Antibody mutations at the surface of a GntR family regulator

The target, a GntR family transcriptional regulator from Pseudomonadota: MRVRVLDAQPVLAEHIWLPLTRFRALLDINLDQEGQLLYPIYEKACGQVVAYAEETLTAESVDEVHAGLLQVPVDSPVMVIERLARDCAGTPLEWRCSRGAAELFRYHVDIR

The starting antibody Fv: VH: QVQLQESGPGLVKPSETLSLTCTVSGGLDPRVQWSWIRQPPGKGLEWIGYIFLYEDPTYNPSLKSRVTISVDTAKNQFSLNLNSVTAADTAVYYCARESFRPAYRRPIKNFTIVWGQGTPVTVSS VL: DIVMTQSPLSLPVTPGEPASMSCRSSQSLLDFSGRNLLDWYLQKPGQSPQLLIYLASKRVSGVSDRFSGSGSGTNFTLKISRVEAEDVGVYYCMQSGDNHPTFGPGTKVDIK

In silico complex, binder last:
Amino acid sequence: MRVRVLDAQPVLAEHIWLPLTRFRALLDINLDQEGQLLYPIYEKACGQVVAYAEETLTAESVDEVHAGLLQVPVDSPVMVIERLARDCAGTPLEWRCSRGAAELFRYHVDIR
Amino acid sequence: QVQLQESGPGLVKPSETLSLTCTVSGGLDPRVQWSWIRQPPGKGLEWIGYIFLYEDPTYNPSLKSRVTISVDTAKNQFSLNLNSVTAADTAVYYCARESFRPAYRRPIKNFTIVWGQGTPVTVSS
Amino acid sequence: DIVMTQSPLSLPVTPGEPASMSCRSSQSLLDFSGRNLLDWYLQKPGQSPQLLIYLASKRVSGVSDRFSGSGSGTNFTLKISRVEAEDVGVYYCMQSGDNHPTFGPGTKVDIK
């Protein structure tokens, strides 16, 4: 679980799962840093290269735990982003579930 | 807390299909690895394959042509089918669960590996 | 496939004395960050295998400090500083360096 911060405000709370078989080298590495440079660490430490990801967006009323992490009232609207990242063969590398307070967080996509 | 239990017939005839089921207390999670492993009598362990929910399985290449791993989320089960068995397929069969959620701050890294109790299978006429 | 070998295949021991066993791999288990992707399992009589050591030398939480792993590349050693009756069983090394893990044949530790 990590909380990403912008201008001293928590904007995103994330839960991450990795397949242990492919990521054993991370068992002794501390990933405790702000900023999102995880994918270079996956490559350097484990030889795992993210090629693409699939995301599902939903909205929900925030529960008490995530309200505390995001410093918003319980039941505030949050965007929920579920991501599955894959290598070039389509193999799962990373599951994420991220929550962002609707007032502070924007999700932007270019559709081609 | 999560418990895995293998079930299926203990005796299978040569050339038939071996079918085993692993029942998982607490349900199947799409973010964890569900595996089958076997141990022939008096020999070492042999990895068979694994699956993530909603994904294609990954198999040991020596068994790939005969093996299928599948999931039934409604029953909290994942299954092994091994076609065209011979006496060489006599073994104790185990299911297993592997989970890894890396820690980014100072709580401890959280990984677990849970094995079932194993179920003996004999291939004999 | 990476072939794993172990010696001795049978190791009679006296309680209270040290024990040592080795594992070799057909190719290096070093990853590109210098970690050895080698695990040790213990299978006690009538039980499922349990993980003792990961990354060649790291003890799983709750494993006695009597167990120590060492080695690098293709040669690895598991040591028990003082054998207890509960240590009886078969010790397997496993390579975890690709998505096709392979096990050694095991070292059977038994009381003389």

The site spans a target strand carrying His15, Trp17 and Leu18 and a helix running from Leu20 to Asp28. Heavy-chain CDR-H3 lies against the strand and the helix's hydrophobic residues, while the light chain meets the charged Arg24 and Asp28. Numbering is sequential along each chain. All structures and binding outcomes here come from computation, not measurement. Each variant is compared with the parent sequence, the best design up to that point.

What happens with heavy-chain R101K + light-chain L55F + S96T?

Result: The variant underperforms badly in silico. In the parent, heavy-chain Arg101 hydrogen-bonds to target His15, and light-chain Leu55 and Ser96 rest against target Arg24. The variant has no reliable modelled pose, so the loss cannot be traced to one mutation.

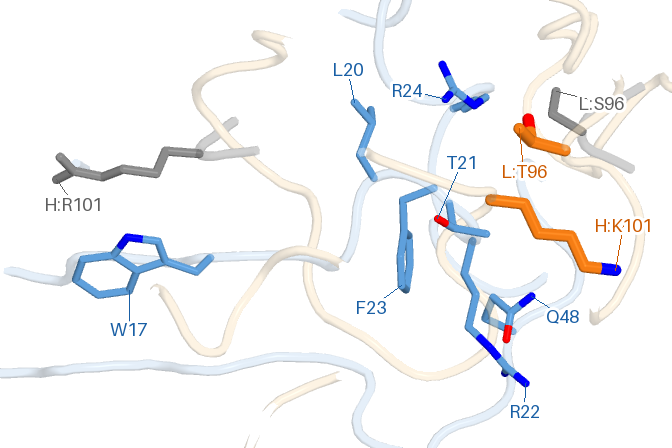
Heavy-chain R101K and light-chain S96T overlaid on the parent's pose near target Trp17 and Arg24, with old side chains gray, new ones orange and target residues blue. Only one of the repeated predictions is pictured each time, with dashes for its possible hydrogen bonds; some don't hold up in repeat predictions, and the text doesn't count them.

How does light-chain D31N fare?

Result: It is expected to be a much stronger binder and becomes the parent sequence. In CDR-L1, Asp31 only grazes target Ala25 and Ala45, whereas Asn31 hydrogen-bonds to the Ala45 backbone. The likely reason is that an amide can donate a hydrogen bond to a backbone carbonyl, which a carboxylate cannot.

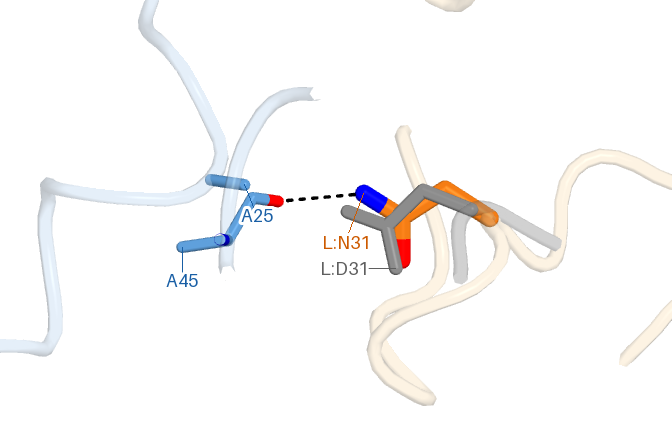
Light-chain D31N beside target Ala25 and Ala45.

What is the effect of heavy-chain R101L + light-chain N31L?

Result: A weaker binder is expected. Both leucines find nonpolar contacts, but heavy-chain Leu101 gives up the hydrogen bond to target His15 and light-chain Leu31 the one to target Ala45. Either loss could contribute.

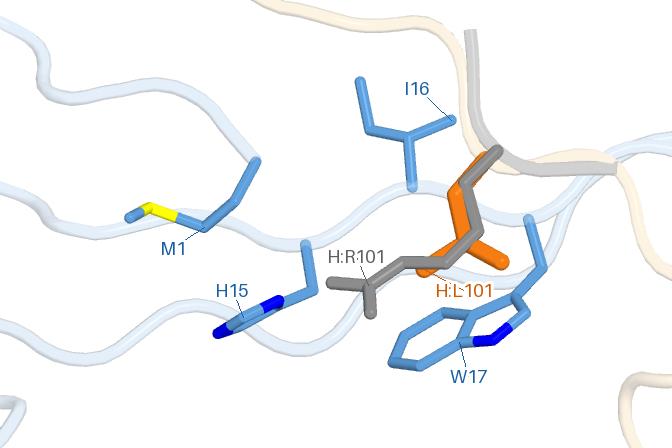
Heavy-chain R101L with target His15 and Trp17.

How does heavy-chain F100Y + light-chain L55R compare?

Result: It underperforms in silico. Heavy-chain Tyr100 keeps the contacts of Phe100, and light-chain Arg55 trades packing on target Leu27 for a salt bridge to Asp28. However, light-chain Arg35 stops packing on Asp28, and heavy-chain Ala103 loses a backbone hydrogen bond with target Leu31, which may outweigh the gain.

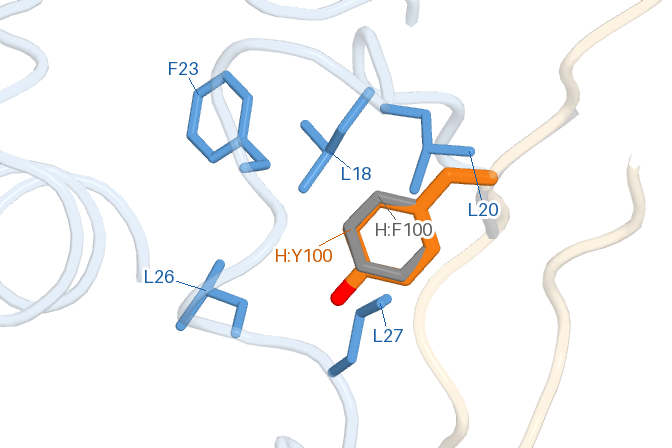
Heavy-chain F100Y among target Leu18, Phe23 and Leu27.

What follows from heavy-chain P30V + R31M + Q33Y?

Result: This is expected to be a far weaker binder. In the parent's CDR-H1, Arg31 lies against target Trp17 and Trp95, and Gln33 hydrogen-bonds to target Thr21. A bulky tyrosine might not fit there, but the variant cannot be placed with enough confidence to tell.

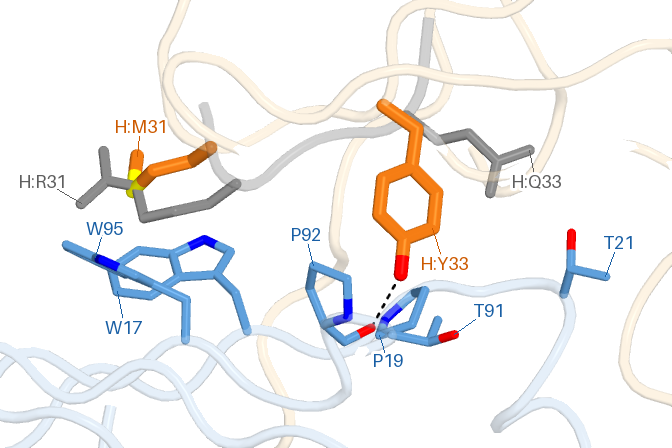
Heavy-chain R31M and Q33Y near target Trp17, Thr21 and Trp95.

What about heavy-chain R31Y + F100Y + light-chain M94L?

Result: It performs about the same in silico, and the parent is kept. Both tyrosines preserve the contacts of the residues they replace, and light-chain Met94 hardly reaches the target to begin with. Tyrosine therefore seems tolerable at heavy-chain position 100, at least in this combination.

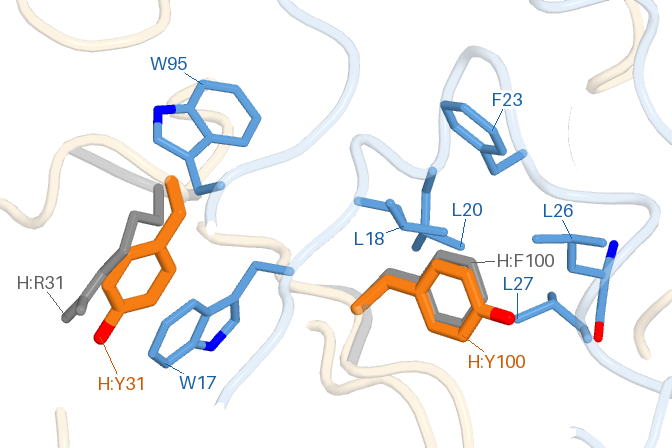
Heavy-chain R31Y and F100Y with target Trp17, Phe23 and Trp95.

What does heavy-chain F100I do alone?

Result: The variant underperforms in silico. Ile100 keeps the backbone hydrogen bond with target Leu18 and the packing on Leu18, Leu20, Phe23 and Leu27, but no longer reaches Leu26. The loop also shifts from target Leu31 toward Met1, so the cost may reflect rearrangement as well as a smaller side chain.

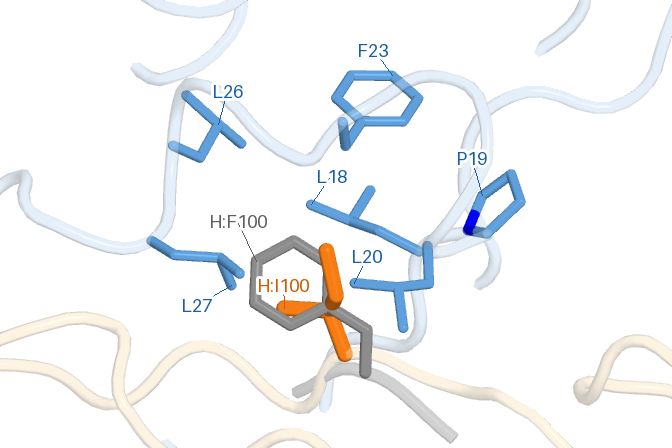
Heavy-chain F100I among target Leu18, Phe23 and Leu26.

How does light-chain R35K perform?

Result: Predicted binding is essentially unchanged, so the parent stays. Like arginine, lysine forms a salt bridge with target Asp28 and hydrogen-bonds to the Ala25 backbone, though it misses Ile29. Either positively charged side chain appears to serve.

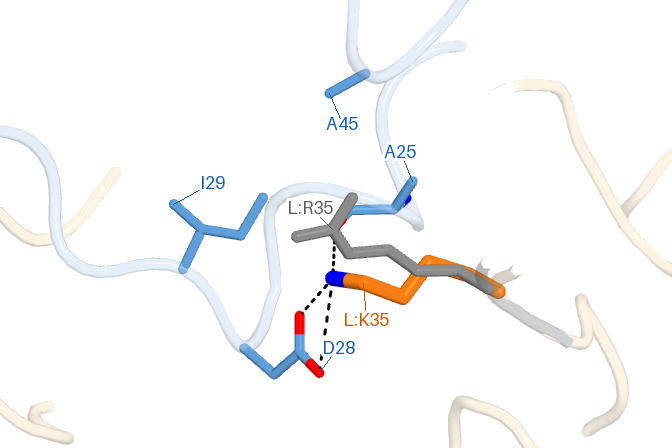
Light-chain R35K beside target Ala25, Asp28 and Ile29.

What comes of heavy-chain F100M + R105Y?

Result: It is expected to be a weaker binder. Met100 touches the same target residues as Phe100, and position 105 stays at the fringe. Heavy-chain Ala103 loses its bond to target Leu31, but other contacts are gained, leaving no clear explanation.

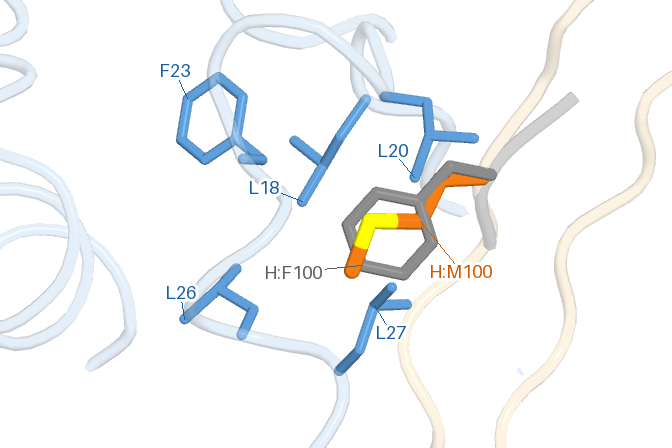
Heavy-chain F100M with target Leu20, Phe23 and Leu27.

How does light-chain S33V + D39P fare?

Result: It underperforms by a wide margin in silico, with no dependable pose. The parent's Ser33 hydrogen-bonds to the backbone of target Ala45, and its Asp39 forms a salt bridge with target Arg24. Neither new side chain can do the same, and proline may also distort the antibody's backbone.

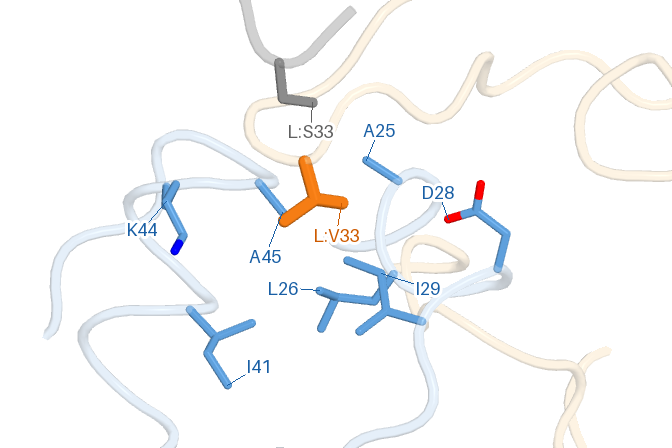
Light-chain S33V overlaid on the parent's pose near target Lys44 and Ala45.

What is the effect of heavy-chain F100E?

Result: A far weaker binder is expected, and no convincing complex emerges. Phe100 sits among the target's leucines and Phe23, where burying a carboxylate without a charged partner is probably very costly.

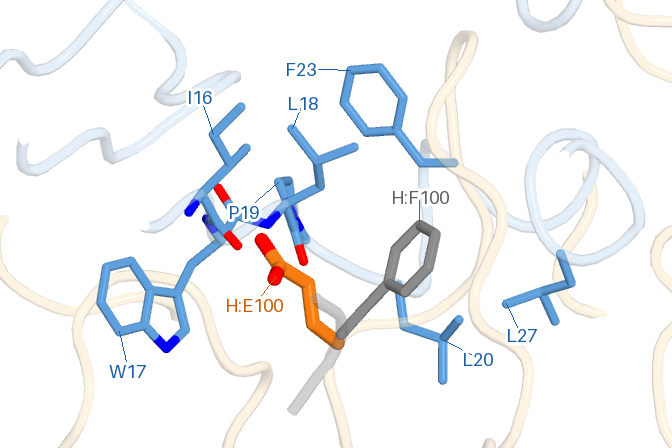
Heavy-chain F100E overlaid on the parent's pose among target Leu18, Leu20 and Phe23.

What happens with heavy-chain R101Y + P102I + R105N?

Result: The variant outperforms the parent in silico and replaces it. Tyr101 keeps the hydrogen bond to target His15 and packs on both His15 and Trp17. Ile102 makes a backbone hydrogen bond with target Ile16, plausibly because it has the backbone NH that proline lacks. Asn105 touches target Met1. The credit cannot be divided among these mutations. The bond from heavy-chain Ala103 to target Leu31 disappears here too, so it seems dispensable.

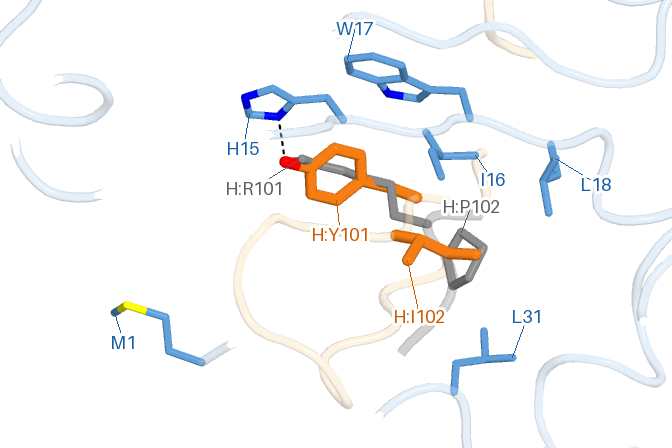
Heavy-chain R101Y and P102I along target His15, Ile16 and Trp17.

How does heavy-chain I113L + light-chain S33A + L55E compare?

Result: It underperforms severely in silico. In the parent, heavy-chain Ile113 packs on target Leu20. Light-chain Ala33 lacks serine's hydroxyl for bonding to target Ala45, and Glu55 would bring negative charge close to target Asp28. Without a trustworthy pose, these remain possible causes only.

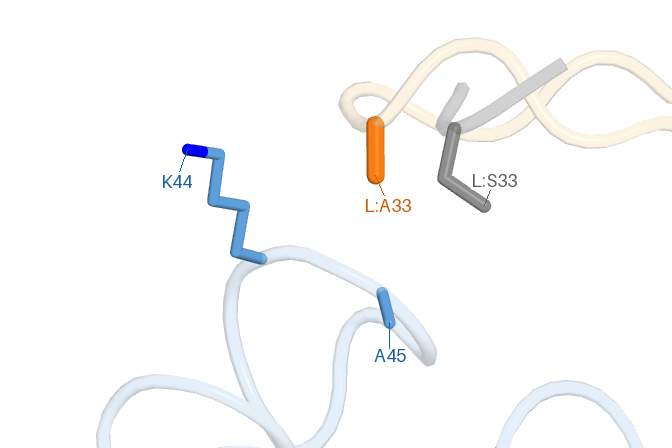
Light-chain S33A beside target Lys44 and Ala45.

What about heavy-chain Y101W + F111Y + light-chain L55I?

Result: This variant is expected to be a much weaker binder. Heavy-chain Trp101 loses the hydrogen bond to target His15, Tyr111 carries a hydroxyl toward target Leu20 and Leu27, and light-chain Ile55 shifts from target Leu27 to Arg24. Heavy-chain Gln33, Phe100 and Ile113 also lose contacts with the helix, suggesting a broadly disturbed fit.

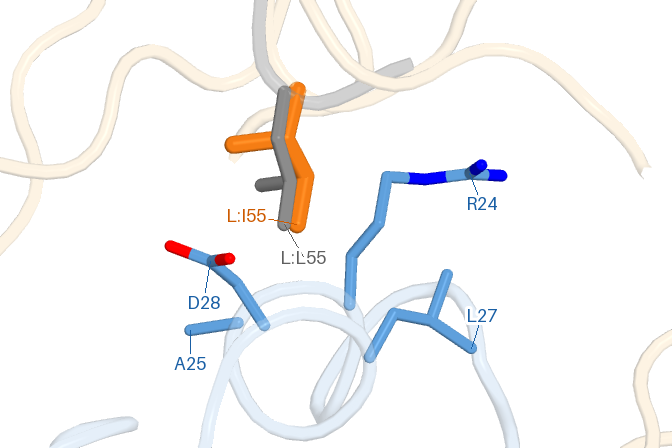
Light-chain L55I with target Arg24, Leu27 and Asp28.

What follows from heavy-chain E98D + Y104L?

Result: In silico, it underperforms heavily. Asp98 hydrogen-bonds to target Leu20 and Thr21, which Glu98 only brushes, while position 104 moves from target Ala13 and Leu69 to the target's N-terminus. Heavy-chain Phe52, Pro107 and Lys109 lose contacts, so the new bonds may come at the expense of the overall fit.

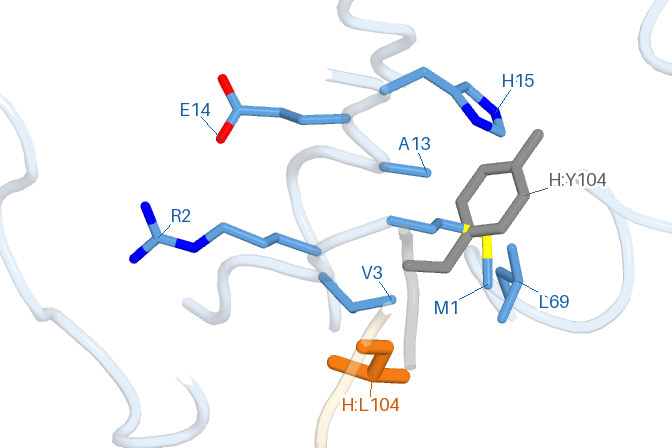
Heavy-chain Y104L with target Met1, Arg2, Ala13 and Leu69.

What does light-chain L55M do?

Result: It roughly matches the parent in silico and is not carried forward. Methionine keeps leucine's packing on target Leu27 and Asp28, and its added contact with Ala25 brings no evident benefit.

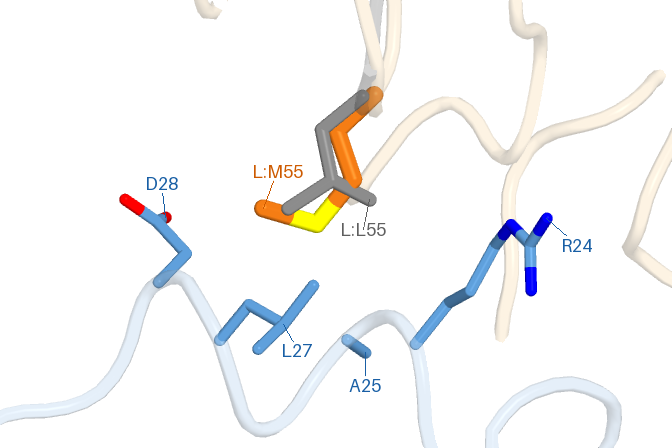
Light-chain L55M near target Ala25, Leu27 and Asp28.

How does heavy-chain F100I + Y104L perform?

Result: It is expected to be a stronger binder and becomes the parent sequence. Ile100 again gives up target Leu26. This time Leu104 forms a backbone hydrogen bond with target Glu14 and packs on Glu14, Ile16 and Leu38, while heavy-chain Asn105 bonds to the backbone of target Leu12 and Glu14. Longer pairing with the target strand probably explains the gain. F100I underperforms alone in an earlier parent, as does Y104L alongside E98D, so their effects appear to depend on the rest of the loop.

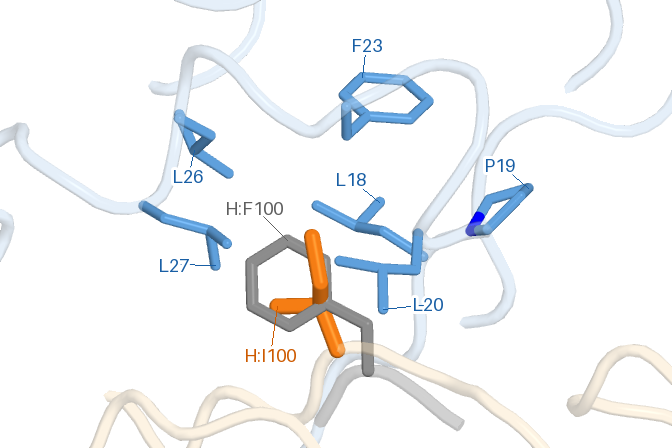
Heavy-chain F100I among target Leu18, Leu20, Phe23 and Leu27.

The best design overall carries heavy-chain F100I + R101Y + P102I + Y104L + R105N and light-chain D31N. It far outperforms the starting antibody in silico, with a confidently predicted interface.

Its sequence: VH: QVQLQESGPGLVKPSETLSLTCTVSGGLDPRVQWSWIRQPPGKGLEWIGYIFLYEDPTYNPSLKSRVTISVDTAKNQFSLNLNSVTAADTAVYYCARESIYIALNRPIKNFTIVWGQGTPVTVSS VL: DIVMTQSPLSLPVTPGEPASMSCRSSQSLLNFSGRNLLDWYLQKPGQSPQLLIYLASKRVSGVSDRFSGSGSGTNFTLKISRVEAEDVGVYYCMQSGDNHPTFGPGTKVDIK

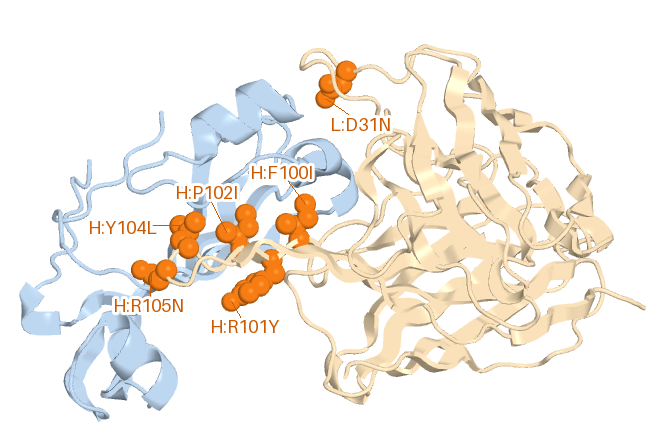
The whole final complex, with the target pale blue, the antibody pale orange and side chains that differ from the start as orange spheres.

The predictions favor a CDR-H3 that pairs backbone to backbone with the target strand, through heavy-chain Ile100, Ile102 and Leu104 opposite target Leu18, Ile16 and Glu14, with Asn105 extending the hydrogen bonding. Heavy-chain position 100 needs a hydrophobic side chain, its best size depending on the loop, and covers the target's leucine-rich patch together with Phe111 and Ile113. Heavy-chain position 101 does best with a residue that hydrogen-bonds to target His15 while packing on Trp17.

On the light chain, the predictions favor neutral hydrogen-bond donors at positions 31 and 33 for the backbone of target Ala45, arginine or lysine at 35 for target Asp28, aspartate at 39 for target Arg24, and leucine or methionine at 55. They most clearly disfavor negative charge at heavy-chain 100 and light-chain 31. Combinations that remove the polar links to target His15, Thr21, Arg24 or Ala45 are also predicted to weaken binding and are best avoided.